The starting design was an 81-residue helical minibinder, modelled against an SprT-like domain-containing protein from the unclassified Parcubacteria group.

Target sequence: MGEKIQREHIDTHHEALTVILFDCACEALGLEGYTCRSLRRKSPRGTVLRSYRLGYINLRKKVVTLEMYTYKERRPRSYPALLRTISHELAHVQRPPYRQFFKGRWINRIHYPEFYQQVKQNIVIFKQHPVLQPHFEN

Starting binder: GPENFEDMTPEQRKEYKAKVKQYKKILKDALKEIKEKDPKSPKGKELIKQIKDLLKEVGKKPDLAPVRDLLTDILVEIKKL

Here is the predicted structure of the unmutated complex.
Amino acid sequence: MGEKIQREHIDTHHEALTVILFDCACEALGLEGYTCRSLRRKSPRGTVLRSYRLGYINLRKKVVTLEMYTYKERRPRSYPALLRTISHELAHVQRPPYRQFFKGRWINRIHYPEFYQQVKQNIVIFKQHPVLQPHFEN
Amino acid sequence: GPENFEDMTPEQRKEYKAKVKQYKKILKDALKEIKEKDPKSPKGKELIKQIKDLLKEVGKKPDLAPVRDLLTDILVEIKKL
Repeated sequence: MGEKIQREHIDTHHEALTVILFDCACEALGLEGYTCRSLRRKSPRGTVLRSYRLGYINLRKKVVTLEMYTYKERRPRSYPALLRTISHELAHVQRPPYRQFFKGRWINRIHYPEFYQQVKQNIVIFKQHPVLQPHFEN
Repeated sequence: GPENFEDMTPEQRKEYKAKVKQYKKILKDALKEIKEKDPKSPKGKELIKQIKDLLKEVGKKPDLAPVRDLLTDILVEIKKL
């Protein structure tokens, strides 16, 4: 009677393992108080331009929302792909967005060079972590 | 994180309790999955015992890493059933 009647594509095992690996990733990066949840789309046909995201973070609430399934066939995303998305979202904590006044305008600096460097470094850390490493080479 | 429950801030206690609740749900769902798939094999029985033991342990210590890491192993093993 519960949620299983409503969603044929929810893989409880996959979502559970993703959450546990997220918690391991946070520990590996020294980040406390963060949680993740599975992205639930109201419309599976979001626009390609800006509405199809693989993840996002709410920095205030400390919640990472992850797309855990492939776009078209809704199959479980691979754990290497999920861990790369996790690195990207957690890098926003390590290298926060900032505003810069430049030539008379305030611009938002979100994905700057040091941010991308942090994403790569997080992946290196995950690949050396004893719990996370096996999930990169499955 | 704090080594003792007494050293937790109210926010840390809230986060801890939410995580314990989440891990308990994962353990209970895993138990149900094994009972449906393969409850009587030696591997199924071993996994059921491990889950029941973790359900007793989760929430007893401030450090959840040991429970989390064992839960990772259990979920991987369930996939092999």

The binder's first and third helices lay against a target helix running from Thr12 to Glu27. Binder residues Tyr23, Ile26, Leu71 and Leu75 covered a nonpolar strip formed by the target's Ala16, Leu17 and Ile20. Beside it, binder Lys19 and Arg68 paired with target Asp23 and Glu27. All structures and outcomes here were computed, and none was tested by experiment.

The first trial was Leu75Gln, in the binder's third helix, where leucine rested against target His13, Ala16 and Leu17. Computed binding went down. Glutamine added a hydrogen bond to His13 but let go of Leu17, and binder Tyr23 stopped touching target Ile20. The polar bond probably could not repay the lost nonpolar contact.

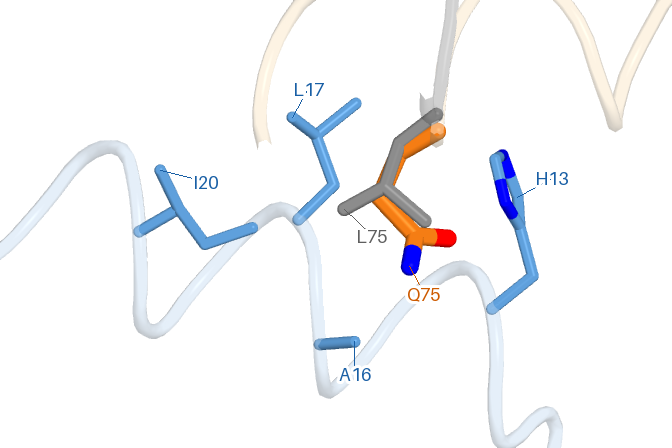
Leu75Gln near target His13, Ala16, Leu17 and Ile20, with the old side chain gray, the new one orange and target residues blue. In every panel, a dashed line is a polar contact in that particular model; the text goes by what most predictions agree on, which may be fewer bonds.

Leu75Phe put an aromatic ring in place of the same leucine. It was disfavored by the calculation. The ring reached target Ile20 but gave up Leu17 and the backbone hydrogen bond to His13, while binder Tyr23 and Ile26 both came off Ile20. With glutamine also disfavored, the site seemed to need leucine's shape as well as its nonpolar character.

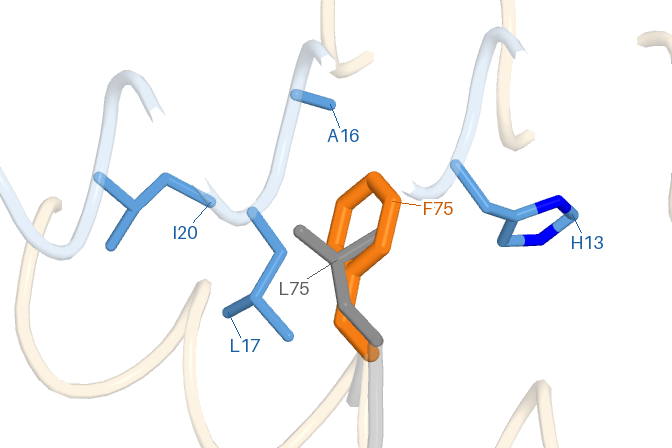
Leu75Phe with target His13, Ala16, Leu17 and Ile20.

Lys19His replaced the first-helix lysine that lay against target Asp23 and formed a salt bridge with it. Predicted affinity was much lower. Histidine only grazed Asp23, presumably because it is shorter and mostly uncharged, and new hydrogen bonds to the target's Glu32 and Gly33 did not compensate.

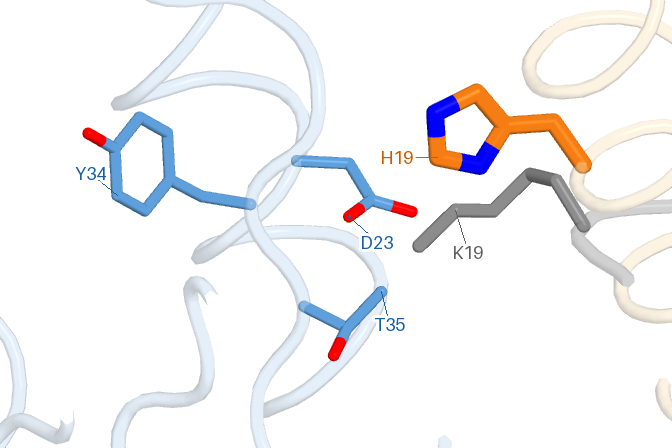
Lys19His beside target Asp23, Tyr34 and Thr35.

Gln22Met changed a first-helix residue that only brushed target Val19. The modelled interface deteriorated sharply. Methionine made firmer contact with Val19, but binder Lys19 lost its salt bridge to target Asp23, and binder Gly1 its backbone hydrogen bond to target Glu32. The local gain apparently came at a greater cost nearby.

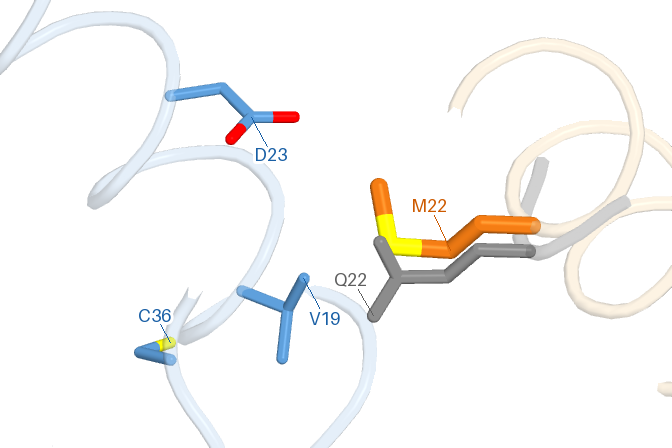
Gln22Met with target Val19, Asp23 and Cys36.

Gln22Asn shortened that same glutamine near target Val19 while keeping its amide. This was predicted to destabilize the complex severely. Asparagine still skimmed Val19, and the same Lys19 and Gly1 interactions disappeared. Both replacements suggested that Gln22 helped maintain the neighboring salt bridge, though the contacts did not show how.

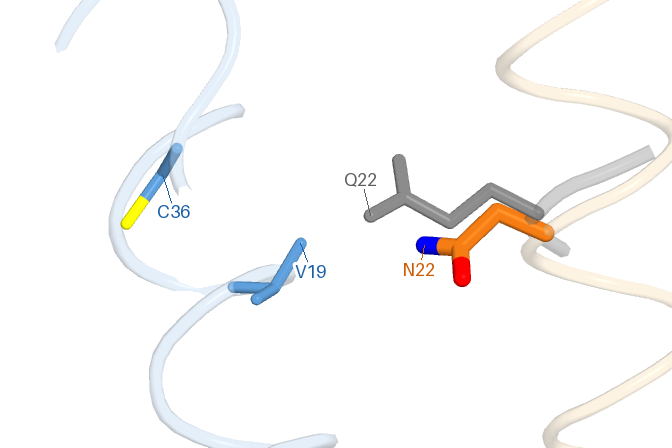
Gln22Asn near target Val19 and Cys36.

Gln12Tyr altered a first-helix glutamine in slight contact with target Glu32. Computed binding fell. Tyrosine was just as loosely engaged, while binder Glu15 and Lys19 gained hydrogen bonds to the target backbone at Gly33 and Tyr34. The contacts did not explain the decline.

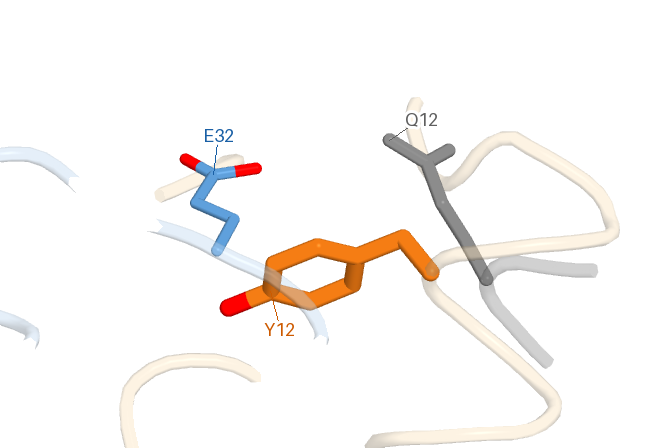
Gln12Tyr next to target Glu32.

Arg68Phe removed a third-helix arginine that stretched across target Ile20, Asp23 and Cys24 and formed a salt bridge with Glu27. The calculation strongly disfavored it. No reliable binding arrangement emerged, so new contacts could not be assigned. A rigid, uncharged ring was probably a poor substitute for a flexible chain ending in a positive charge.

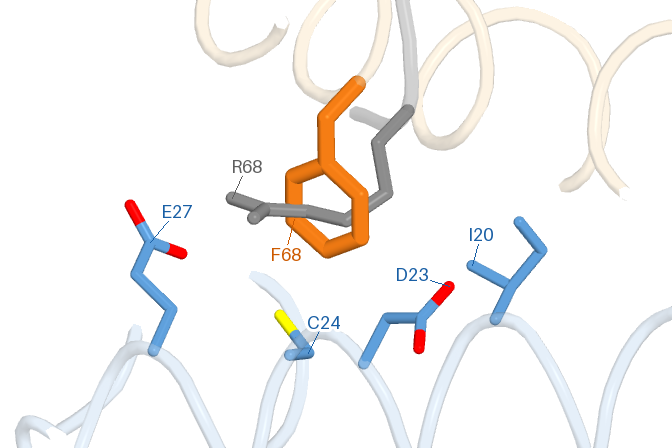
Arg68Phe with target Ile20, Asp23, Cys24 and Glu27.

Tyr23Leu exchanged the first-helix tyrosine that covered target Ile20 and hydrogen-bonded to target Asp23. Predicted affinity dropped steeply, and the binder could not be placed with confidence. Leucine lacks both the ring and the hydroxyl, and either loss might have been responsible.

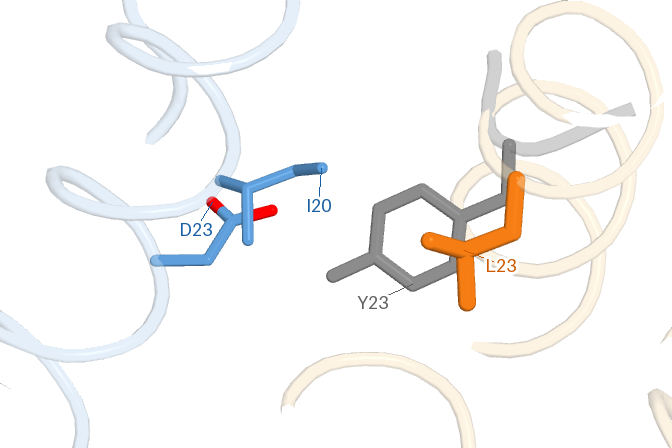
Tyr23Leu beside target Ile20 and Asp23.

Val76Asn introduced a polar side chain in the third helix, where valine lightly touched target His135. Computed binding was essentially unchanged, and the starting design remained the reference. Asparagine brushed target Leu17 instead. Despite some added contacts elsewhere, the position looked too peripheral to matter much.

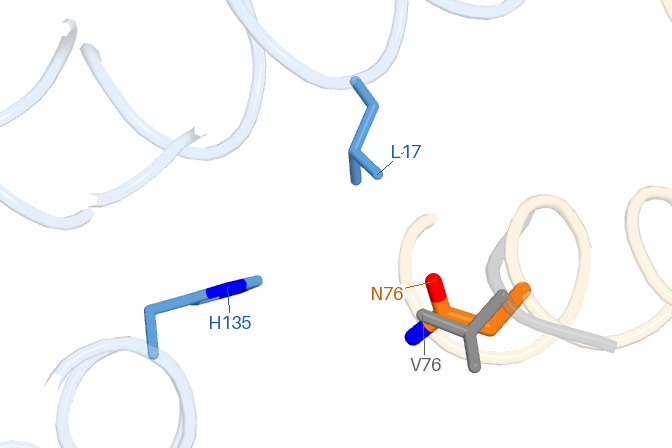
Val76Asn near target Leu17 and His135.

Lys19Leu put a nonpolar side chain in place of the lysine paired with target Asp23. The modelled interface deteriorated badly, leaving no dependable docked structure. As with histidine, the likely cause was the loss of a long, positively charged partner for the aspartate.

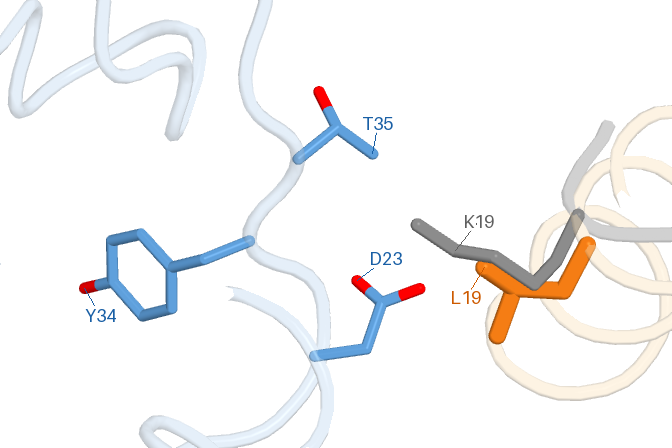
Lys19Leu with target Asp23, Tyr34 and Thr35.

Glu15Asn shortened and neutralized a first-helix residue at the fringe of the interface, close to target Gly33. Computed binding went up, and this design became the reference. Asparagine itself still made little contact. Binder Gln12 gained a hydrogen bond to target Glu32 as binder Gly1 lost one, and binder Thr72 reached target Leu17. Removing a negative charge near the acidic Glu32 may have eased repulsion.

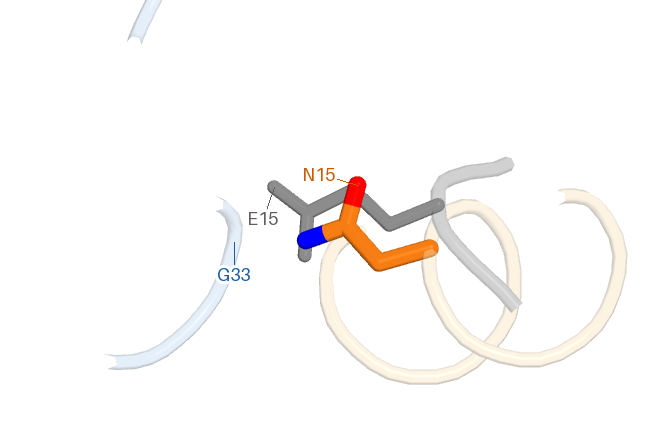
Glu15Asn beside target Gly33.

On the new reference, Lys19Arg exchanged the lysine bridging to target Asp23 for another basic residue. Predicted affinity was lower. Arginine kept the salt bridge and added a hydrogen bond to the backbone of target Tyr34, so the contacts offered no clear reason. Its smaller penalty than histidine or leucine suggested that charge mattered, with lysine's slimmer tip perhaps fitting better.

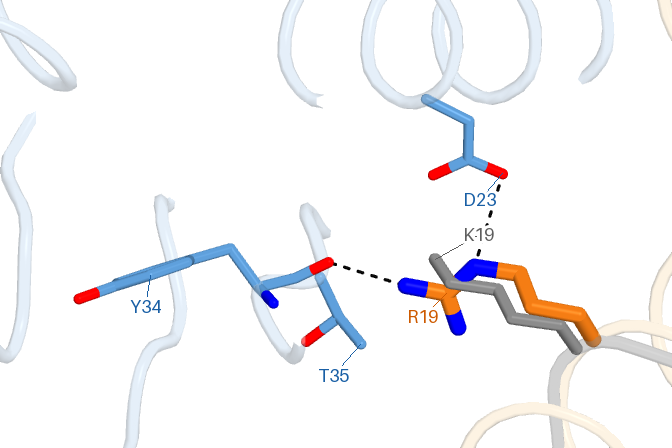
Lys19Arg near target Asp23, Tyr34 and Thr35.

Ile26Val trimmed a carbon from the first-helix isoleucine that sat on target Ala16 and Ile20. The mutation was predicted to destabilize the complex greatly. Valine reached only Ala16, and binder Thr72 came away from target Leu17 and Ile20. A new hydrogen bond from binder Glu33 to target His13 evidently could not offset the looser packing at the center.

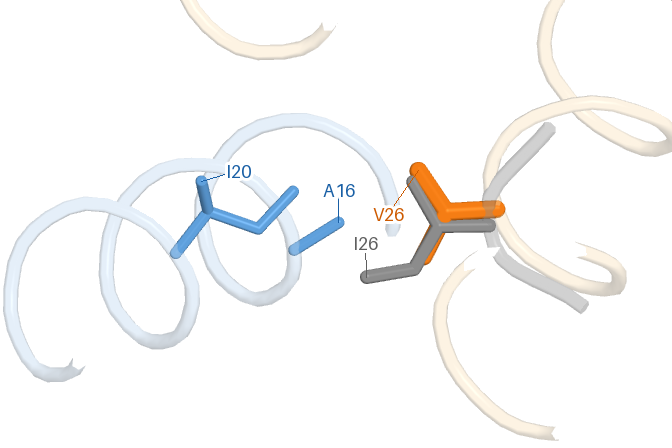
Ile26Val with target Ala16 and Ile20.

Arg68Met substituted a flexible, neutral side chain for the arginine spanning target Ile20, Asp23, Cys24 and Glu27. Computed binding declined. Methionine preserved the packing against Ile20, Asp23 and Cys24, but the Glu27 salt bridge was gone, as was the one from binder Lys19 to Asp23. That retained packing may explain why it cost less than phenylalanine, while the remaining penalty pointed to the charge.

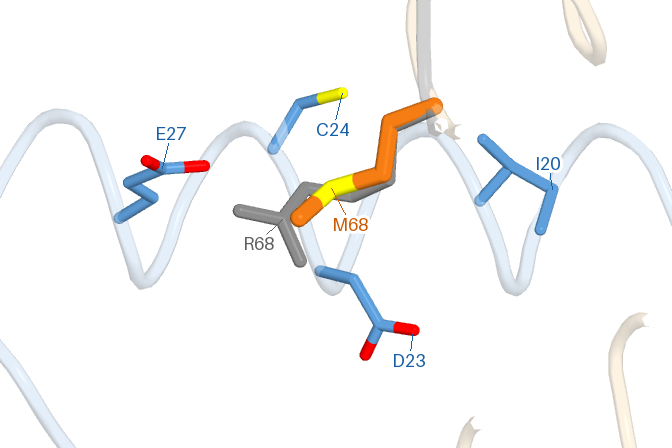
Arg68Met beside target Ile20, Asp23, Cys24 and Glu27.

Ala65Pro changed a third-helix alanine in glancing contact with target Glu27. It was heavily disfavored by the calculation. Proline pressed more closely on Glu27, but binder Arg68 lost contact with target Ile20, and binder Thr72 with target Leu17. The rigid ring may have shifted how the helix sat on the target.

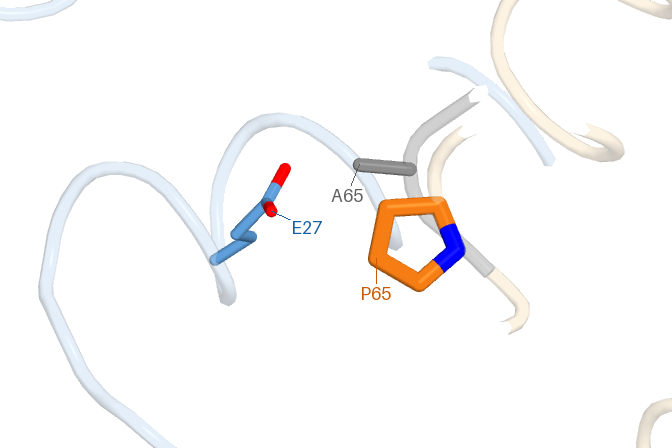
Ala65Pro next to target Glu27.

Val76Ile enlarged the valine that now skimmed both Leu17 and His135 of the target. Predicted affinity stayed about level, and the mutation was not kept. Isoleucine made only faint contact with Leu17. Together with asparagine, it indicated a tolerant position at the edge of the interface.

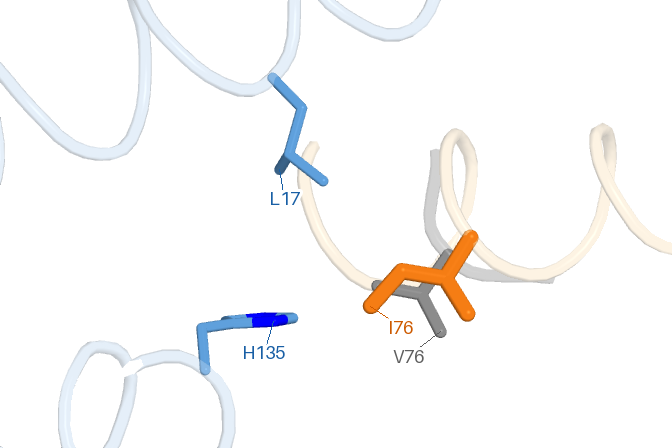
Val76Ile with target Leu17 and His135.

Thr72Ala shrank a third-helix residue that lay against target Leu17, Ile20 and Val131. The modelled interface improved, and the mutation joined Glu15Asn in the reference. Alanine touched those residues only lightly. Binder Glu33 now packed against and hydrogen-bonded to target His13, and binder Asp29 met target Thr12, although the bond from binder Gln12 to target Glu32 was lost. Removing a hydroxyl from nonpolar surroundings may have helped, as may alanine's small size and preference for helices.

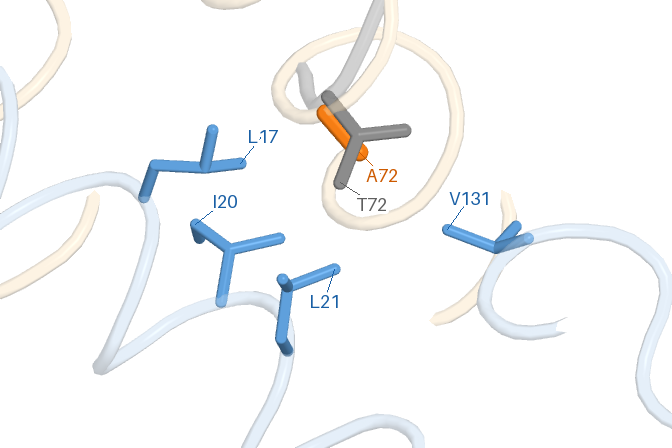
Thr72Ala near target Leu17, Ile20, Leu21 and Val131.

Lys37Val replaced a first-helix lysine that had no lasting contact with the target. Computed binding hardly moved, and the reference was retained. Valine made no stable contact either, consistent with a position outside the interface.

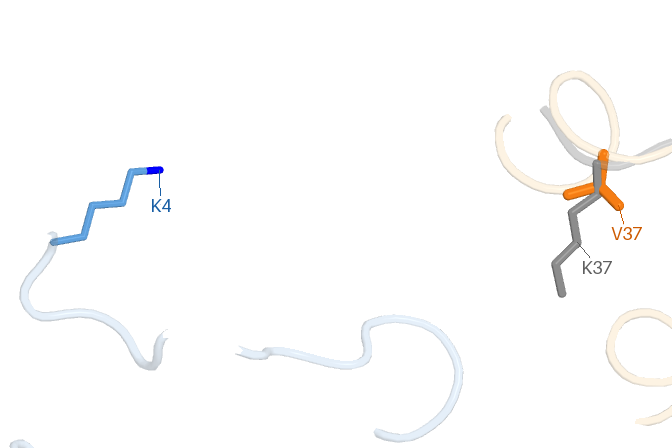
Lys37Val with target Lys4.

The best design overall was Glu15Asn/Thr72Ala. Its predicted affinity was much higher than that of the starting design, and its interface was modelled with confidence.

Final binder: GPENFEDMTPEQRKNYKAKVKQYKKILKDALKEIKEKDPKSPKGKELIKQIKDLLKEVGKKPDLAPVRDLLADILVEIKKL

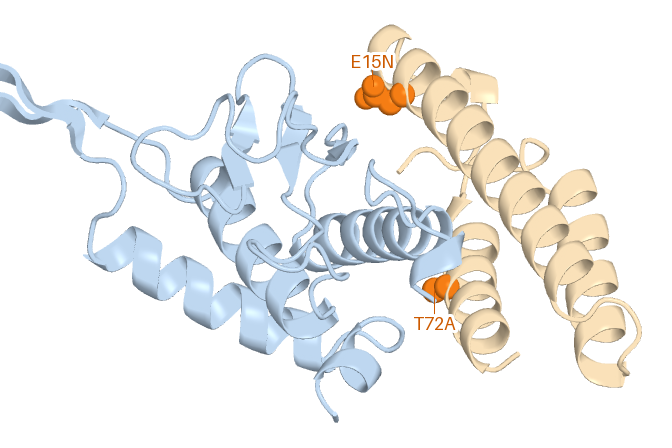
The final complex, with the target pale blue, the binder pale orange and the side chains of Glu15Asn/Thr72Ala as orange spheres.

The predictions favored a binder that closely covered the target's Ala16, Leu17 and Ile20 and supplied positive partners for the acids beside them. On the binder, this meant isoleucine's reach at 26, leucine's shape at 75, and tyrosine at 23 to combine packing with a hydrogen bond. Lysine at 19 suited target Asp23, and the long, charged arginine at 68 suited target Glu27. Binder Leu71 also covered Ile20, while Glu33, Ile78 and Lys79 met target His13, though these positions were never varied.

Around that core, the calculation preferred neutral asparagine at binder position 15, a small alanine at 72 and the original glutamines at 12 and 22, while positions 37 and 76 tolerated the changes tried. It argued against removing either salt bridge, shortening Ile26, placing proline at 65, or putting phenylalanine at 68 or 75. An added contact was a poor guide by itself, since several mutations gained one and still lowered predicted affinity, often while disturbing the central packing or a charge pair.